Side-chain swaps in a minibinder against a polymerase nucleotidyl transferase domain-containing protein

The target was a polymerase nucleotidyl transferase domain-containing protein.

Target sequence: MLKEPYATLLNKMVKILEEEFGDDLVSVVLYGSVARGDNRRDSDVDLLVVIKGLPKDSMLKRIRLFETKVEDRLGLEELWSKGYYISLSPVLKTPEEAEKFSPLYLDMVYDAIILYDKDLFFTRILQKLRERLEELGAERVKMGKRWYWVLKKGSKFGETVEL

Starting minibinder sequence: MKLREIKKLAKQVFAMHGVVVFRPLPVNDDDFIFEEAVELIATHPELFSDEDIEFFEEYKDVYENR

The predicted pose of the binder on its target:
Amino acid sequence: MLKEPYATLLNKMVKILEEEFGDDLVSVVLYGSVARGDNRRDSDVDLLVVIKGLPKDSMLKRIRLFETKVEDRLGLEELWSKGYYISLSPVLKTPEEAEKFSPLYLDMVYDAIILYDKDLFFTRILQKLRERLEELGAERVKMGKRWYWVLKKGSKFGETVEL
Amino acid sequence: MKLREIKKLAKQVFAMHGVVVFRPLPVNDDDFIFEEAVELIATHPELFSDEDIEFFEEYKDVYENR
């Protein structure tokens, strides 16, 4: 269960995203320590946001688009004054880009909370990844609060793994 | 302001183009993500806009000296 103030903040964020992007909004995925519930008050809020029609030529433009259209409208300064030093840490992809594997998906596959998902778009991507990890015999190994993935039993160190 | 943006850019670069090799992978660690982004831009600059490369090169030391 998602704790306050994150539940209220993220519900507001999703509503802003729906307003700004309409039918182009495909998925909003929370991952990382906030999704697991082991975050600090100063932990980043790790997000994957899948939107049709994002600028393809500059990632900086995507970051600034999200800052001006979403982050600046959330009232984060009020949360800071209450001791919640929240910063958003978004990754922004088109649907076509989201279908390509990213190493960050390894931190999502078991822990992510999907906040918005048109036609189960990202749910299906994570299901396929989970199945592939099982085929490889992949394991998460916990060391303190961090996780390492051991992706393929019997593979040589440094071998590229296709996921 | 610039620290947050260089971190976000590094994460976006890693998310878009990062690869997995068979070794222990701290995929959610900011320093790991940053180091991978540095390597990707250096070895595969053709994947990135001039704007992204220029911003990264101008401000990467903000992260390294934090």

All structures and outcomes described here were predicted by computation rather than measured.

The first variant, A15→L in the binder's first helix, ranked worse than the starting design, which remained the baseline. Leucine kept alanine's contact with target V91 and its backbone hydrogen bonds to target K93 and S102. It also reached target L104, but binder K11 and F14 lost their hold on that residue, suggesting that the larger side chain crowded its neighbors.

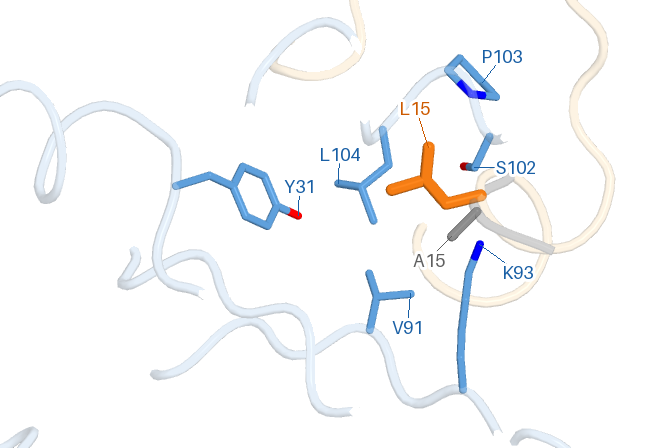
A15→L near target V91, K93, S102 and L104, with the old side chain in gray, the new one in orange and target residues in blue. The close-ups each come from a single predicted structure, whose polar contacts are dashed; the text counts only contacts that most of the models share.

E51→A, in the binder's third helix, left predicted affinity essentially unchanged. Glutamate had hydrogen-bonded to target S58 and rested against L60, whereas alanine made no lasting contact. Those interactions apparently contributed little, and the baseline stood.

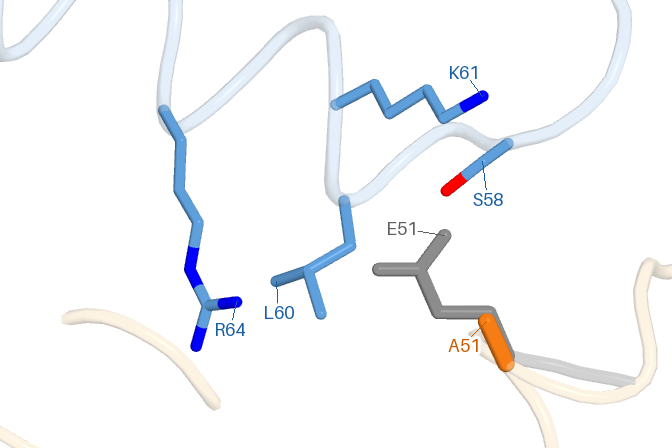
E51→A beside target S58, L60 and K61.

K8→W, in the first helix, ranked about level with the baseline and was not kept. Tryptophan preserved the packing against target I63 and P90 and hydrogen-bonded to the P90 backbone, but gave up lysine's salt bridges to target E67 and E71. Binder R4 paired with those glutamates instead, which may have offset the loss.

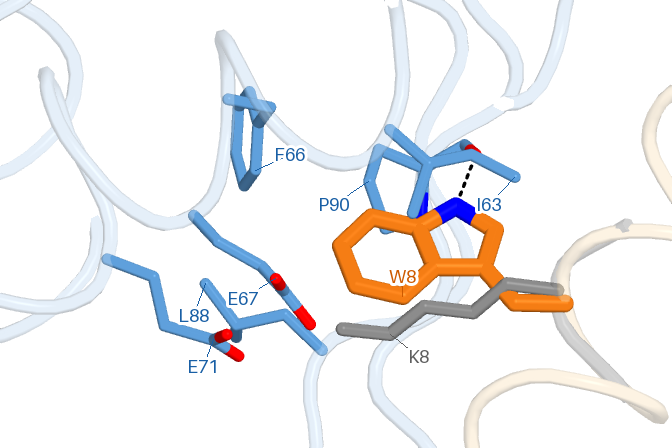
K8→W among target I63, E67, E71 and P90.

With K8→Q, the ranking again held steady and the baseline stayed. Glutamine retained the contact with target I63 and hydrogen-bonded to the L88 backbone, while the P90 contact and lysine's salt bridges disappeared. Binder R4 once more paired with target E71, so a nearby positive charge seemed able to stand in for K8.

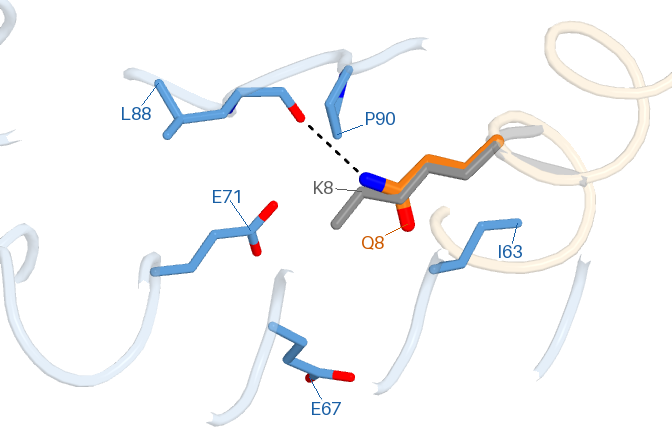
K8→Q near target I63, E67, E71 and L88.

E51→D performed much like the baseline in silico and was set aside. The shorter acid lost the hydrogen bond to target S58 and only grazed S58, L60 and K61. As with alanine, pulling this side chain back carried no evident cost.

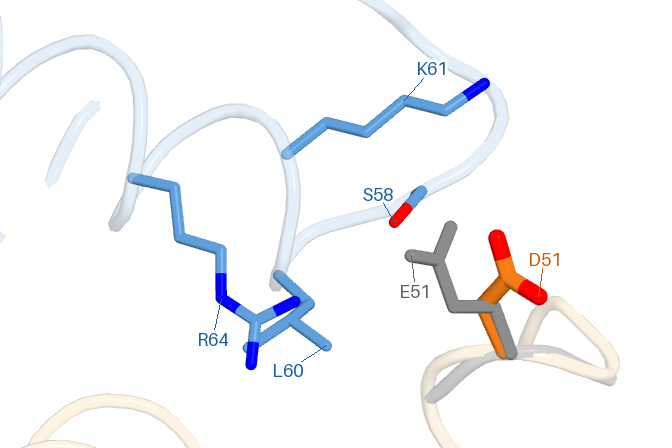
E51→D alongside target S58, L60 and K61.

N28→L, in the loop after the binder's first helix, was predicted to boost binding and became the new baseline. Asparagine had lain against target D107, while leucine settled on P103 and L104, a nonpolar surface that probably suited it better. Other loop contacts shifted too, so the gain may not have been purely local. Binder L25 packed against target W149 and binder V27 against target R146, while binder V20 lost its contacts with target F101, L151 and V161.

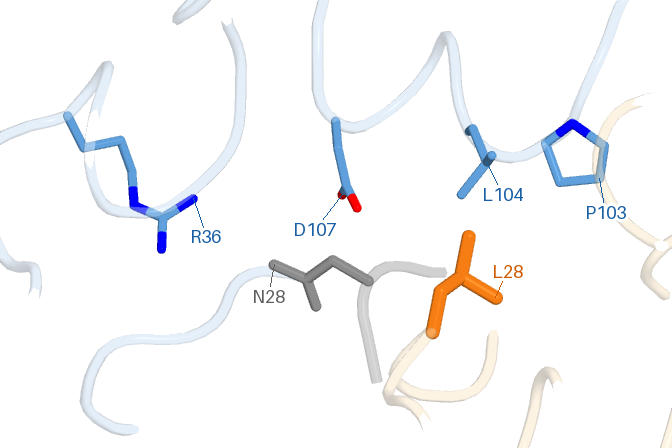
N28→L with target P103, L104 and D107.

R4→Q, in the first helix, made no appreciable difference to predicted affinity and was dropped. Arginine had only brushed target W80 and S87, and glutamine only S87. With K8 present, position 4 appeared to be peripheral.

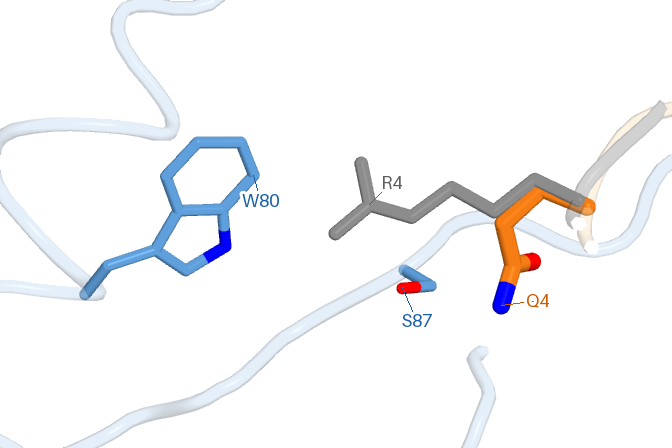
R4→Q near target W80 and S87.

The loop variant V27→P outperformed the baseline in silico and replaced it. Proline lay against target R146, just as valine had. Farther along the loop, however, binder V20 regained its packing on target F101 and L151 and its backbone hydrogen bond with V161. Proline restricts backbone rotation and may have favored a loop shape that fitted the target better.

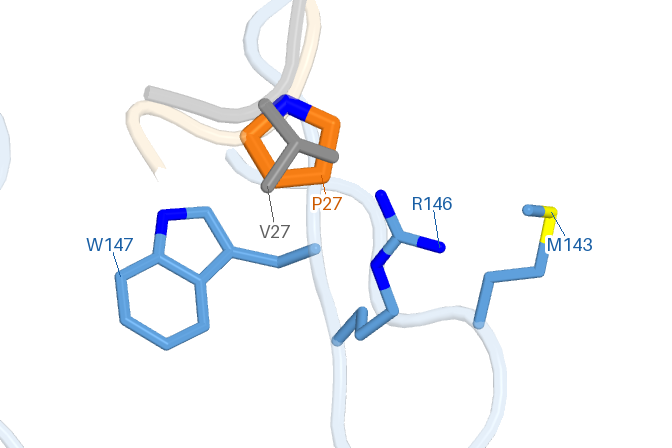
V27→P beside target M143, R146 and W147.

Predicted affinity increased with V21→K, in the same loop, and the swap was carried forward. Both side chains made only glancing contact with target G158, E159 and T160, and binder Q12 lost its contact with target V91, so the contacts did not explain the gain. Lysine may have suited an exposed site near an acidic residue, although no salt bridge was seen.

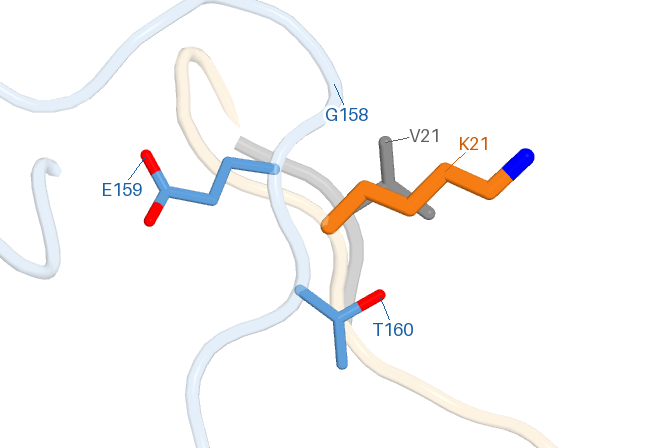
V21→K next to target G158, E159 and T160.

K11→R, in the first helix, ranked neither better nor worse, and lysine stayed. Arginine kept the hydrogen bonds to target Y31 and the S89 side chain, along with the V91 contact. It lost the salt bridge to target D46, the bond to the S89 backbone and the L104 contact. New packing of binder Q12 on target V91 and binder P24 on target V150 may have compensated.

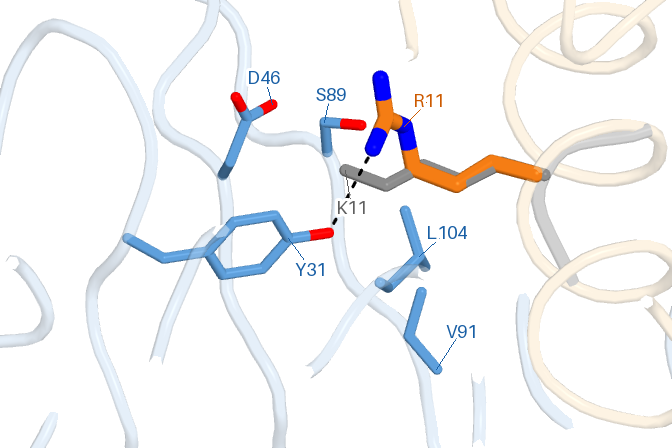
K11→R among target Y31, D46, S89, V91 and L104.

D52→G, in the third helix, was predicted to diminish binding and was rejected. Aspartate had nestled against target S58 and M59, hydrogen-bonding to S58 and to the backbone of M59 and L60, an arrangement typical of an acid capping the start of a helix. Glycine made no stable contact, and binder S49 also lost its bond to the target D57 backbone. The swap probably removed an anchor and may have loosened the binder's own helix.

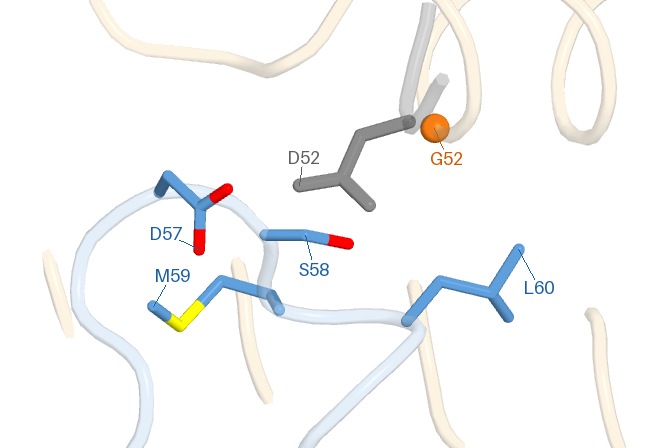
D52→G beside target D57, S58, M59 and L60.

The loop swap R23→P had no clear effect on the ranking and was not adopted. Arginine had skimmed target V150, S155 and F157, while proline sat more closely against F157. Neither the added contact nor the stiffer backbone brought an evident benefit here.

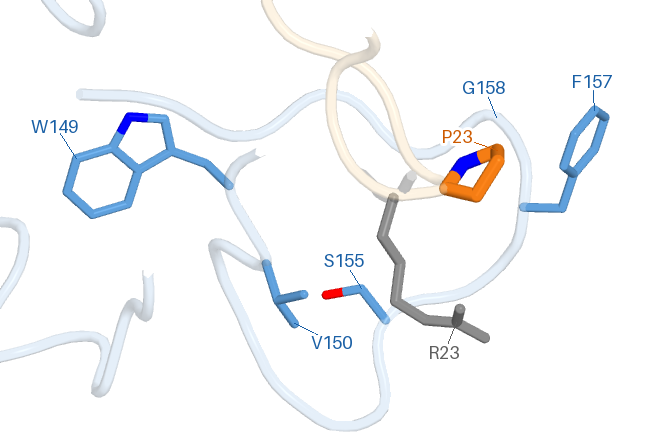
R23→P near target V150, S155 and F157.

L25→F, also in the loop, matched the baseline in silico without displacing it. The backbone hydrogen bond with target W149 persisted, but the ring packed against target P103 and L106 rather than W149. One nonpolar contact surface seemed to have been traded for another of similar value.

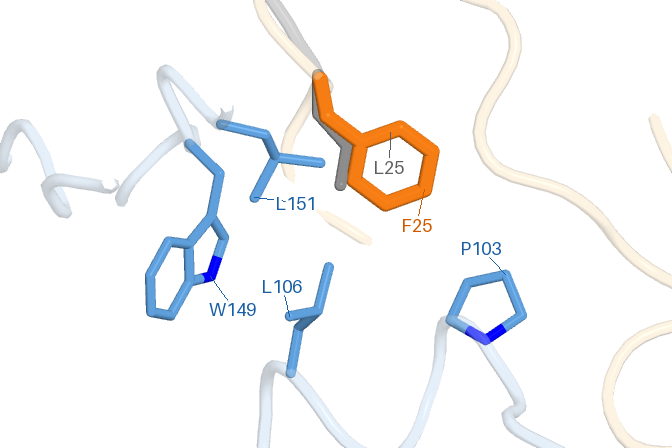
L25→F with target P103, L106 and W149.

Predicted affinity barely moved with A15→V, so alanine remained. Valine preserved the target V91 contact and the backbone bonds to K93 and S102, and added packing against K93 and L104. Unlike leucine, it did so without dislodging binder K11 or F14, suggesting that the site had room for a modest increase in size but did not reward it.

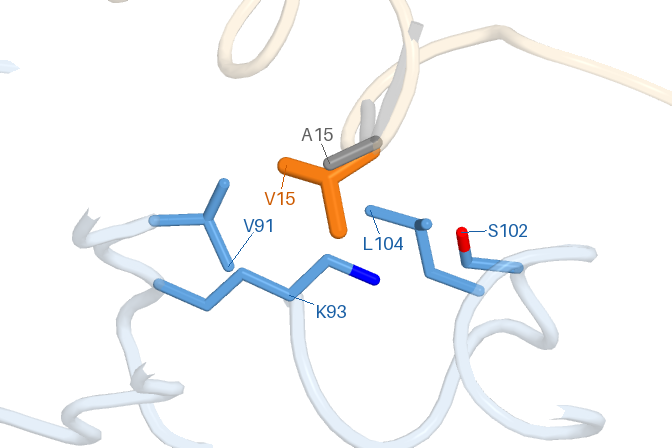
A15→V among target V91, K93, S102 and L104.

F55→K, in the third helix, underperformed in silico and was discarded. Lysine still touched target L60, but a flexible, charged side chain was probably a poorer partner for leucine than an aromatic ring. It also brought positive charge toward target R64, which lost its salt bridge with binder E5.

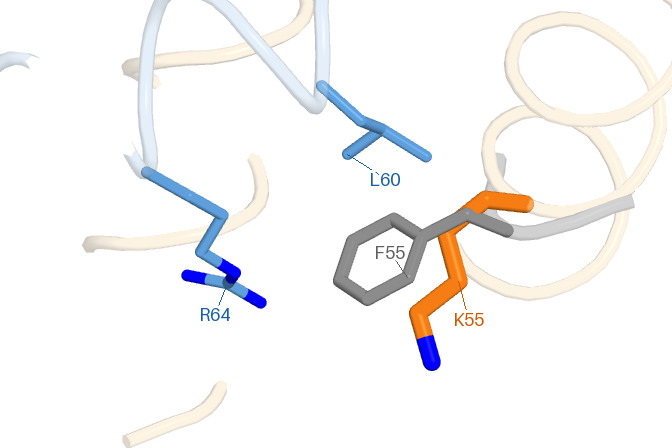
F55→K near target L60 and R64.

L25→V ranked better and was taken into the baseline. Valine kept both the backbone hydrogen bond and the packing with target W149, and added contact with L151. Its branching close to the backbone favors an extended chain, which may have helped it lie along this target strand in a way that leucine and phenylalanine did not.

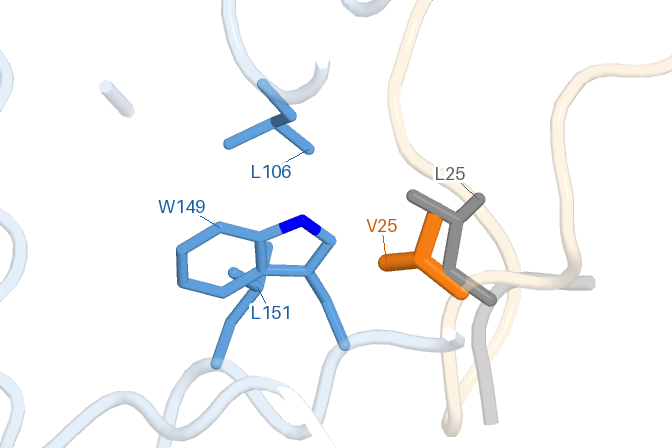
L25→V beside target L106, W149 and L151.

Retested on the updated baseline, E51→D again left predicted affinity about where it was and was not retained. Aspartate lost the hydrogen bond to target S58 and scarcely reached L60, while binder S49 moved against target S58. The result agreed with the earlier swaps at this position.

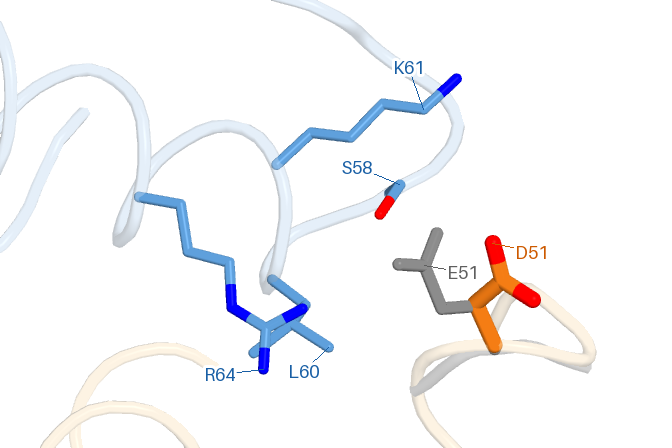
E51→D with target S58, L60 and R64.

K2→I, at the start of the first helix, ranked on a par with the baseline and was left out. Lysine had placed a positive charge near target R64, and isoleucine had no persistent target contact. Any repulsion relieved by the swap was apparently minor.

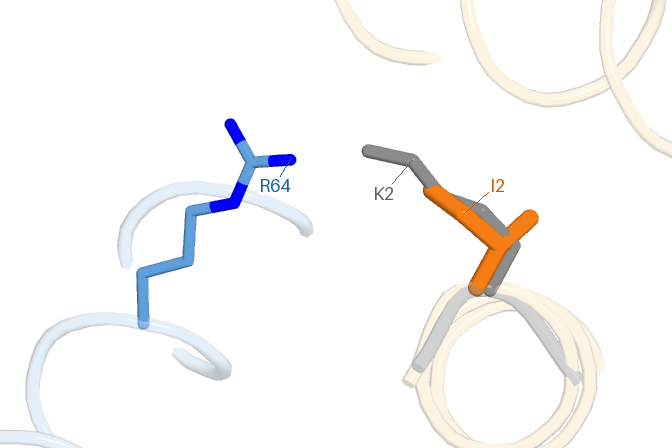
K2→I near target R64.

The best design combined V21→K, L25→V, V27→P and N28→L, all in the loop between the binder's first and second helices. It ranked far better than the starting design, and its interface was predicted with confidence.

Final minibinder sequence: MKLREIKKLAKQVFAMHGVVKFRPVPPLDDDFIFEEAVELIATHPELFSDEDIEFFEEYKDVYENR

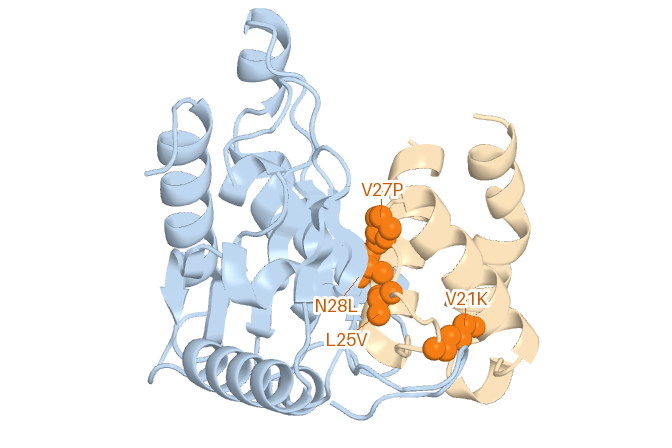
The final complex, with the target in pale blue, the binder in pale orange and side chains that differ from the start as orange spheres.

Overall, the predictions favored a binder loop with nonpolar side chains where it met the target: leucine at 28 against target P103 and L104, a compact valine at 25 along target W149 and L151, and proline at 27 beside target R146. Lysine was preferred to valine at the loosely contacting position 21, for reasons that remained uncertain.

In the helices, the predictions favored keeping aspartate at binder position 52 to hydrogen-bond with target S58, M59 and L60, phenylalanine at 55 against target L60, and a small residue, alanine or valine, at 15 beside target V91. Binder K11 supplied a polar network with target Y31, D46 and S89, though arginine served about as well. Binder L9, Q12, F14, M16 and V20 also lined the interface but were never varied, while positions 2, 4, 8, 23 and 51 tolerated the swaps tried. The changes to avoid, as modelled, were leucine's extra bulk at 15, loss of the side chain at 52 and lysine in place of the ring at 55.